# Fitting a minibinder to a mixed apolar and charged surface on a RidA protein

This site, on a RidA family protein from Betaproteobacteria, posed a problem of mixed chemistry. Aromatic rings, a proline and a methionine offered apolar surface to bury, but they lay among arginines, a glutamate and exposed backbone, all costly to strip of water without supplying a partner. A 91-residue minibinder had to accommodate both kinds of surface. All structures and binding effects described here were computed, and none was measured.

Target sequence: MTASQIGHPMARYAAARRAGDFLFVSGVVAVDPARQAVIQRYDELPSHAREQLRALGYDTGQMTVDLYEAPVVAQSWFVLDRIRQIAHEHGARMEDAIKLVQYFRDLRHYPFYNRVRGLFYPTQPPASTVVEVARFMPSDMAWIEVEATIHLRGD

Starting binder sequence: GEEEEEENEEELEEFESFLYNAIRSALREHVPDLSEEEIEEIIEEQVVVLLEAYREQPEDPDGPRFSEEDMREMADKKAEAIVEHLQRRRQ

In the starting model, the binder's helix 2 ran from target M63 past F112 and P111 to R115, and the following loop laid binder F66 against target L107, R108 and P111. Helix 3 returned along target R108, Y68 and L67. Each mutant was made from the best design so far, called the parent, and compared with it. All changes were in the binder.

## 1. E73W

Introducing E73W was predicted to loosen the parent's grip on the target greatly. The glutamate had rested against target R108 and formed a salt bridge with it, whereas the mutant could not be placed reliably. The bulky indole may have fitted poorly beside that arginine.

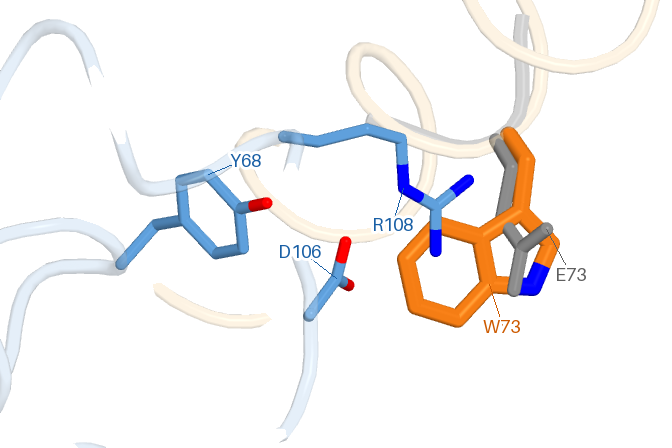
E73W laid onto the parent's pose, with the old side chain in gray, the new one in orange and target Y68, D106 and R108 in blue. Only one of the repeated predictions is pictured each time, with dashes for its possible hydrogen bonds; the description keeps to bonds found in a majority of the models.

## 2. A53D/R88Y/R89H

For A53D/R88Y/R89H, the computed consequence was a loss in complex formation. Binder A53 had sat against target P111, while R88 had no lasting partner and R89 only grazed target Q62. The mutant yielded no trustworthy pose. A carboxylate on an apolar patch seemed a likely liability, although the three changes were not separated.

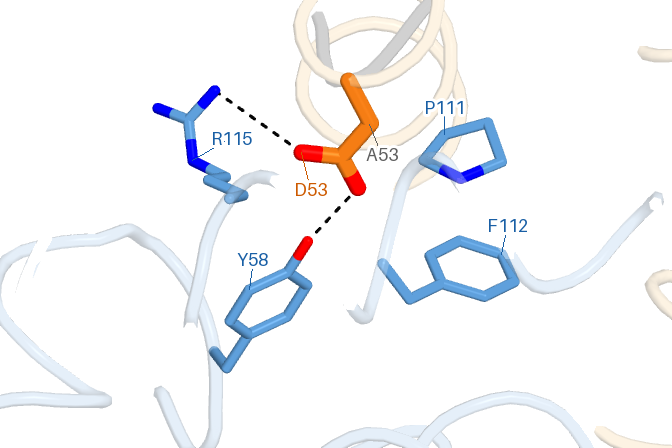
A53D with target Y58, P111, F112 and R115.

## 3. L50I

Predicted binding after L50I was better than the parent's. Isoleucine kept the leucine's contact with target F112 and also reached target E69, while binder A53 settled against F112 as well. Since the two side chains are isomers, the gain probably came from shape, with the branch moved closer to the backbone. This mutant became the parent.

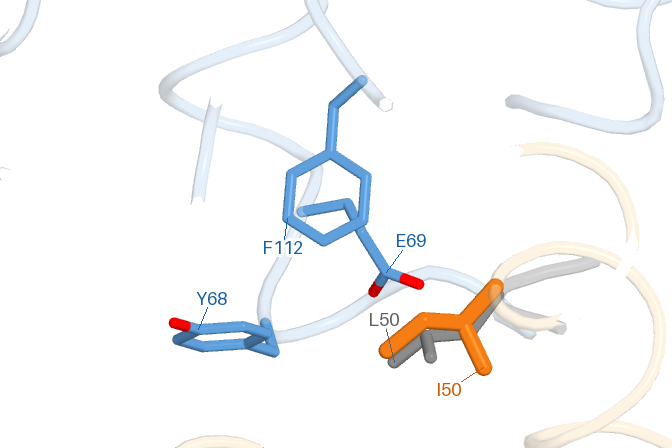
L50I with target Y68, E69 and F112.

## 4. E45T/K78W

The expected effect of E45T/K78W was weaker binding. Binder K78 had lain against target Y68, paired with E69 and hydrogen-bonded to the backbone of V65. Tryptophan touched target T64, Y68 and F112 but made neither polar interaction. Position 45 also let go of target V65, and binder V49 left target G57 and Y58. New contacts around target T64 apparently could not repay these losses, and either change could have been responsible.

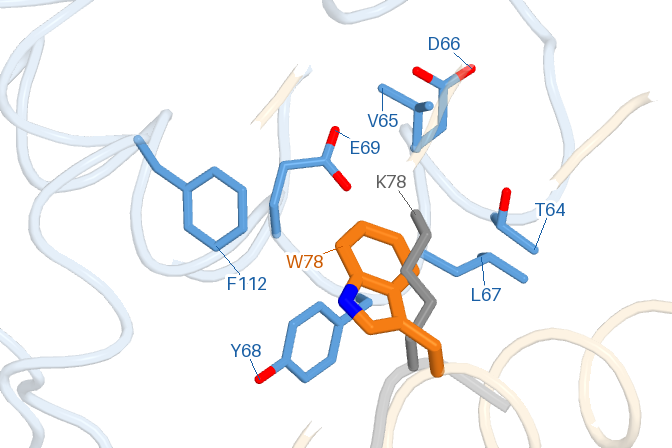
K78W with target residues including T64, V65, Y68, E69 and F112.

## 5. Q57A

Judged against the parent, the Q57A mutant had a firmer modelled hold. Glutamine had touched target P111, whereas alanine lay against both Y110 and P111. Binder Q46 gained a hydrogen bond to the backbone of target M63, although binder A53 drew away from target F112 and R115. A small, helix-favoring residue may have let this end of helix 2 seat better. Q57A was carried forward with L50I.

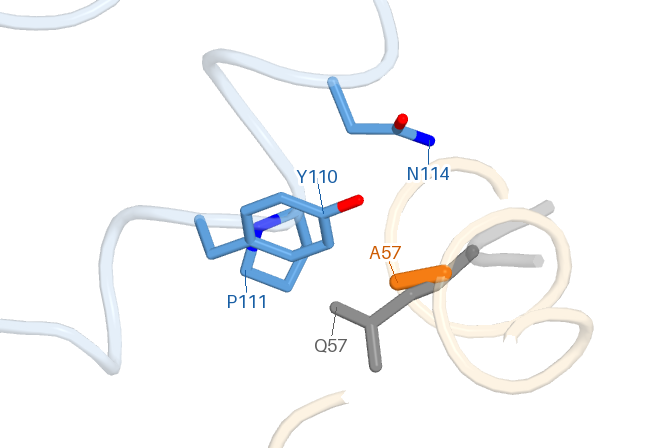
Q57A with target Y110, P111 and N114.

## 6. E56N/K77I/R89L

Grafting E56N/K77I/R89L onto the parent loosened its predicted grip severely. Binder E56 had formed a salt bridge with target R115, K77 had leaned on target Y68, and R89 had brushed target Q62. No dependable pose emerged for the mutant. Removing K77 should have eased repulsion from nearby target R108, but any such benefit was outweighed, perhaps by the loss of the acid at position 56.

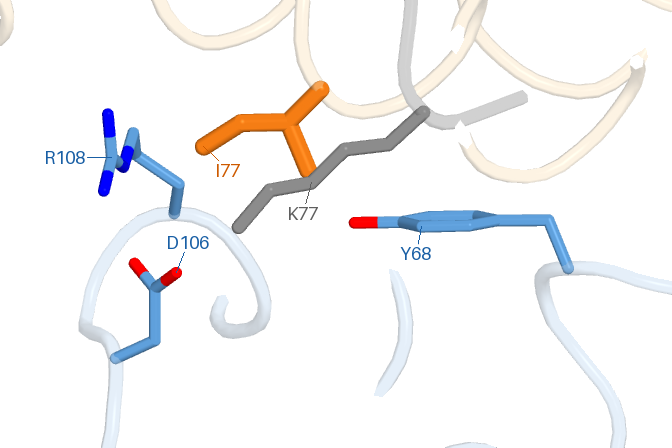
K77I with target Y68, D106 and R108.

## 7. E45K/K78H

The modelled consequence of E45K/K78H was a large loss in binding. Histidine stayed against target Y68 but lacked the lysine's salt bridge to target E69, as might be expected of a shorter, mostly neutral side chain. Position 45 lost target M63, and binder I50 came away from target F112. The missing ion pair was again a suspect, but again position 45 had changed too.

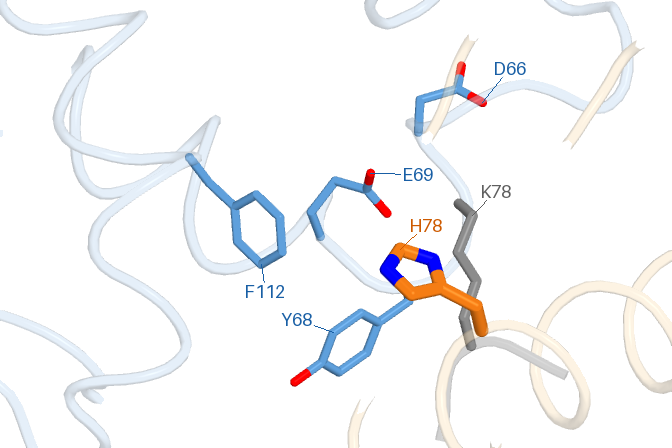
K78H with target D66, Y68, E69 and F112.

## 8. K78Y

Computed binding after K78Y was far worse than the parent's. The mutant had no reliable pose, and this time the replacement of binder K78 stood alone. Lysine could lay its methylenes along target Y68 while presenting a positive charge to target E69. None of the three rings tried here reproduced that combination, which plausibly explained why all those mutants fared badly.

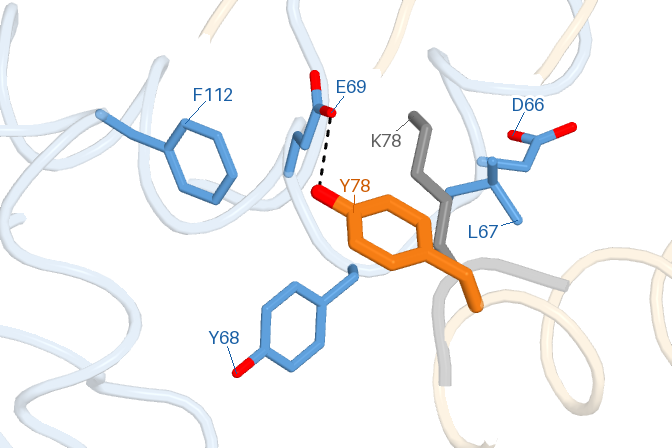
K78Y with target D66, L67, Y68, E69 and F112.

## 9. Q46E

The predicted effect of Q46E was much weaker binding. Glutamine had hydrogen-bonded to the target backbone at M63, T64 and V65. Glutamate, which cannot donate a hydrogen bond when ionized, lost the M63 bond but added one to the T64 side chain. Farther off, binder D60 engaged target Y110 and R117, while binder D70 lost its salt bridge to target R108 and binder A57 left target Y110. This mixed exchange did not readily explain so large a drop.

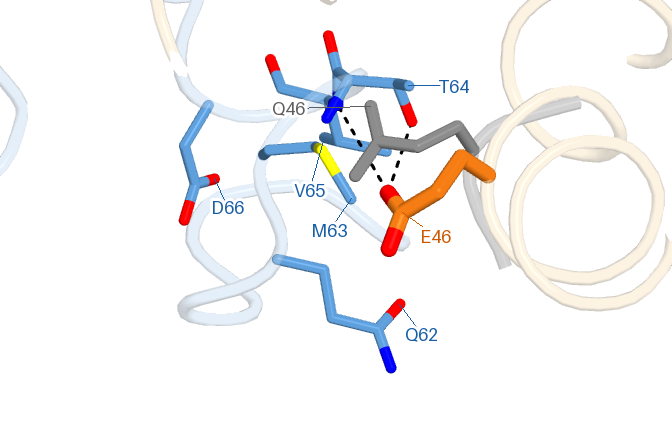
Q46E with the target segment from Q62 to D66.

## 10. Q46E/P58L/H85L

Compared with the parent, Q46E/P58L/H85L was predicted to hold the target more firmly. Binder H85 had touched only target L67, whereas leucine covered M63, T64 and L67, a good match for an aliphatic side chain. Binder E46 hydrogen-bonded to the backbone and side chain of target T64, binder K78 also bonded to that threonine, and binder D60 again reached target Y110 and R117. Position 58 had no persistent contact before or after.

Because Q46E alone had been harmful, one or both leucines evidently compensated for it or altered its setting. All three changes passed into the new parent.

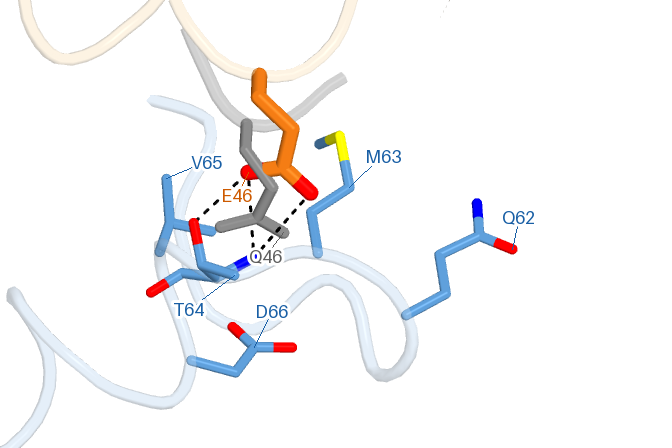
Q46E in the triple mutant, with the target segment from Q62 to D66.

## 11. E45K/F66V

Adding E45K/F66V loosened the modelled grip sharply. The ring of binder F66 had spanned target L107, R108 and P111, and valine kept none of these contacts. Position 45 only skimmed target M63 with either side chain. Losing the ring was the more visible cause, but E45K, which had also appeared in an earlier poor mutant, could not be cleared.

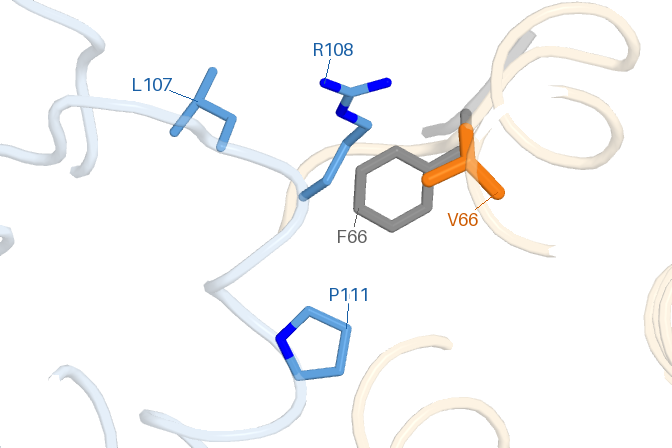
F66V with target L107, R108 and P111.

## 12. L86V

For L86V, the predicted result was a loss in complex formation. Binder L86 had touched target M63 in the starting design, but by now neither leucine nor valine made a lasting contact, so the interface offered no explanation. Valine's lower helix propensity or poorer packing within the binder may have mattered.

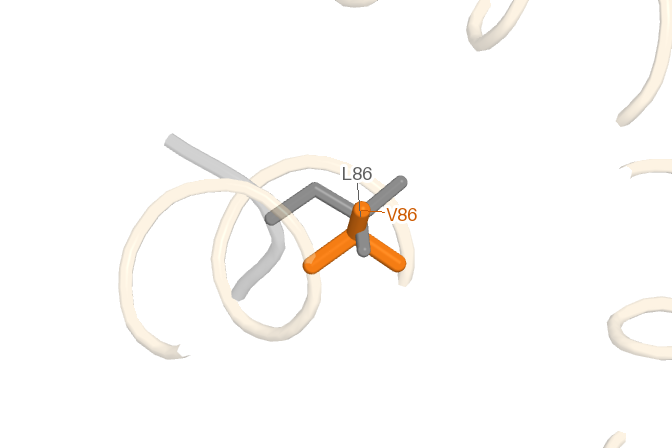
L86V, with no target residue near enough to be drawn.

## 13. E46N/A53G/E56D

Binding after E46N/A53G/E56D was computed to be far worse than the parent's. All three side chains became shorter. Asparagine kept a hydrogen bond to the side chain of target T64 but lost the one to its backbone, along with the contact to target M63. Glycine scarcely reached target P111, and aspartate preserved the salt bridge to target R115 without lying against it. Thinner packing and a helix made more flexible by glycine could both have contributed.

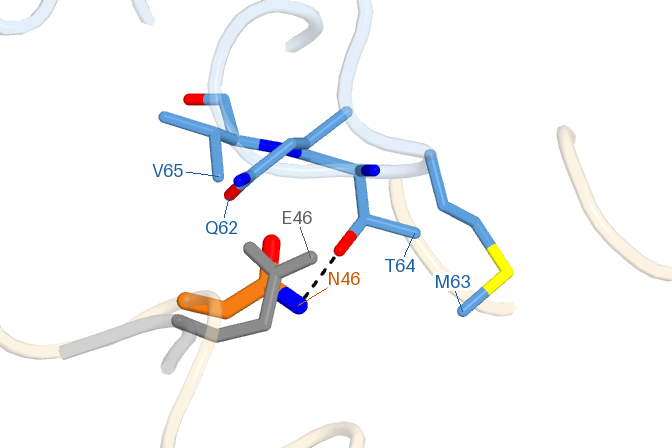
E46N with target Q62, M63, T64 and V65.

## 14. L58P

The expected effect of L58P was much weaker binding. Binder L58 had no regular partner on the target, yet restoring the original proline left no convincing pose. This reversion isolated one change from mutant 10 and showed that the leucine mattered in this background. Its role was presumably indirect: proline restricts the backbone and lacks an amide hydrogen, so it may have altered the end of helix 2 and the loop carrying binder D60 and F66.

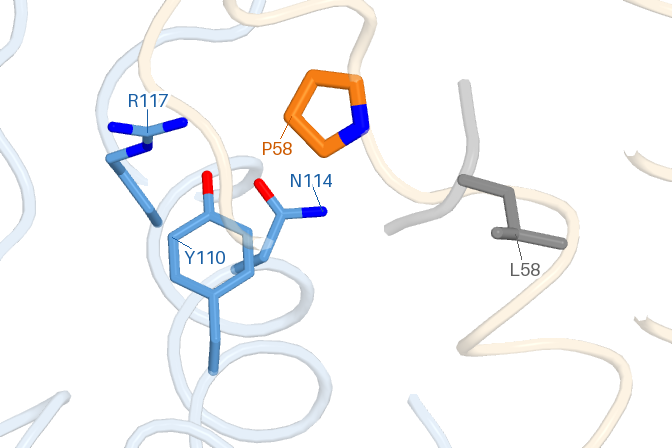
L58P laid onto the parent's pose, with target Y110, N114 and R117.

## 15. G1S/I82V

Set against the parent, the G1S/I82V mutant had a firmer predicted hold. Position 82 touched target T64 with either side chain, and position 1 stayed out of the interface. Elsewhere, binder I50 gained contact with target Y68, and binder A81 with target L67. Trimming a carbon at position 82 may have let helix 3 settle closer, though a contribution from G1S could not be excluded. Both changes were kept.

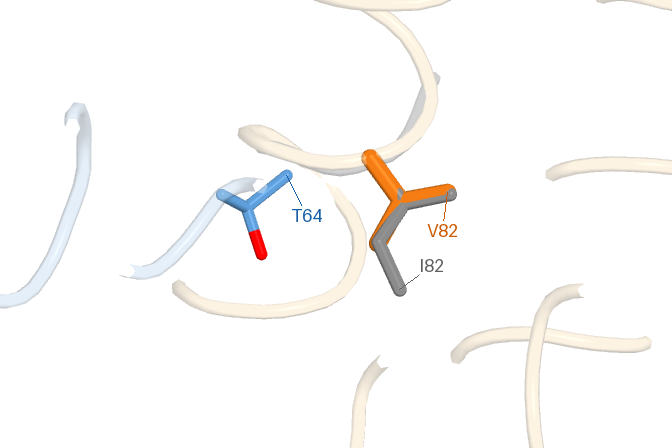
I82V with target T64.

## 16. E73Q

Introducing E73Q left the computed grip essentially unchanged. In this parent, binder E73 lay against target R108 without a steady salt bridge, and glutamine kept that contact while adding a hydrogen bond. The charge therefore seemed dispensable here, suggesting that tryptophan's earlier trouble had been its size or shape. The parent was retained.

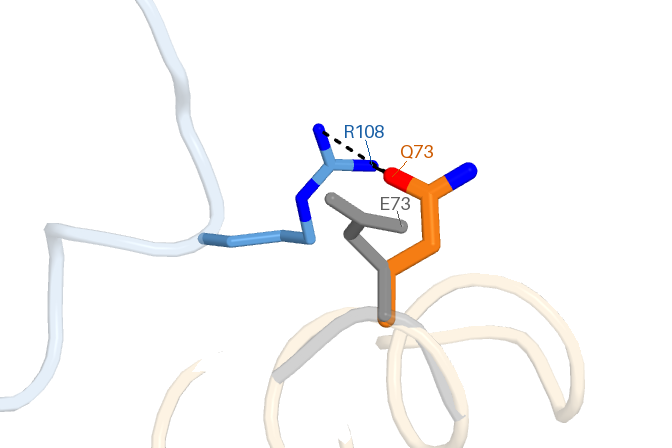
E73Q with target R108.

## 17. D60H

D60H made no appreciable difference to predicted complex formation. Aspartate had hydrogen-bonded to target Y110 and formed a salt bridge with target R117. Histidine gave these up and rested on target N114, while binder D62 moved against target Y110 and V130. The loop seemed able to trade one set of contacts for another of similar worth. The change was not adopted.

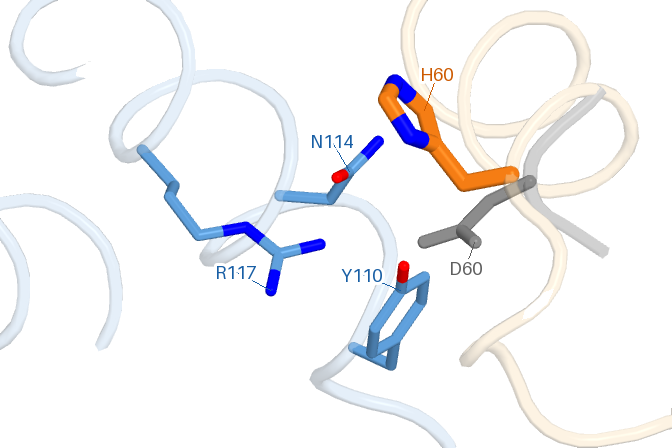
D60H with target Y110, N114 and R117.

## 18. A53Y

Modelled binding after A53Y was far worse than the parent's. Alanine had touched only target P111, whereas tyrosine reached target Y58, V65, F112 and R115. However, binder V49 lost its seat on target G57, Y58 and V65 and shifted to M63. The ring apparently won its contacts by displacing a neighbor and disturbing the fit of helix 2.

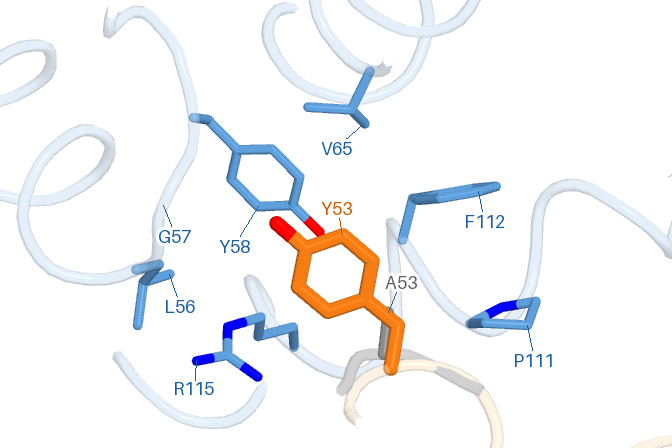
A53Y with target residues including Y58, V65, P111, F112 and R115.

## The final design and what the target wants

The best design was mutant 15, which carried G1S/Q46E/L50I/Q57A/P58L/I82V/H85L relative to the start. Its interface was modelled with confidence, and its predicted binding was far better than that of the starting binder.

Final binder sequence: SEEEEEENEEELEEFESFLYNAIRSALREHVPDLSEEEIEEIIEEEVVVILEAYREALEDPDGPRFSEEDMREMADKKAEAVVELLQRRRQ

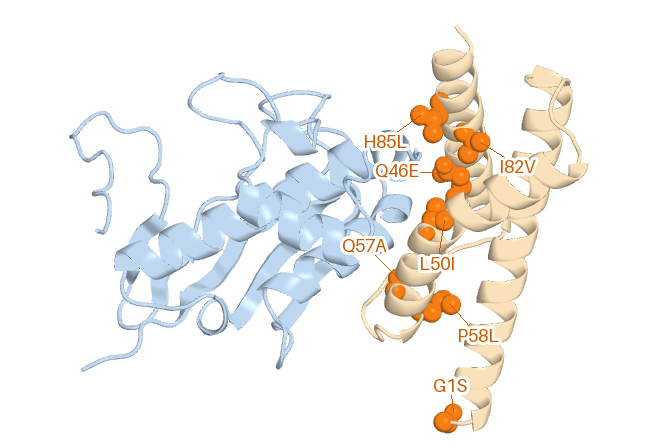
The whole final complex, with the target in pale blue, the binder in pale orange and the side chains that differ from the start as orange spheres.

The predictions favored compact apolar side chains where the binder's helices met the target: isoleucine at 50 against target Y68 and F112, alanine at 53 against target P111, and alanine at 57 against target Y110 and P111. Binder V49 covered target G57, Y58 and V65, and the ring of binder F66 covered target L107, R108 and P111. Valine at 82 and leucine at 85 suited the surface around target T64, although each arrived with other changes.

Among polar residues, the clearest predicted preference was for lysine at 78, which served target T64, Y68 and E69 together. The favored design also kept acids at 52 and 56 facing target R115, and at 70 facing target R108, though none was tested alone. Glutamate at 46 bonded to target T64, but was favored only when it came with the leucines at 58 and 85. Position 73 accepted glutamine, and position 60 histidine.

The models argued against rings at 78, tryptophan at 73 and bulk at 53. Less directly, they disfavored aspartate or glycine at 53 and shorter side chains at 56 and 66. They also preferred leucine to proline at 58 and to valine at 86, where neither leucine made steady contact with the target, so residues that support the binder's own shape probably deserved as much care as those at the interface.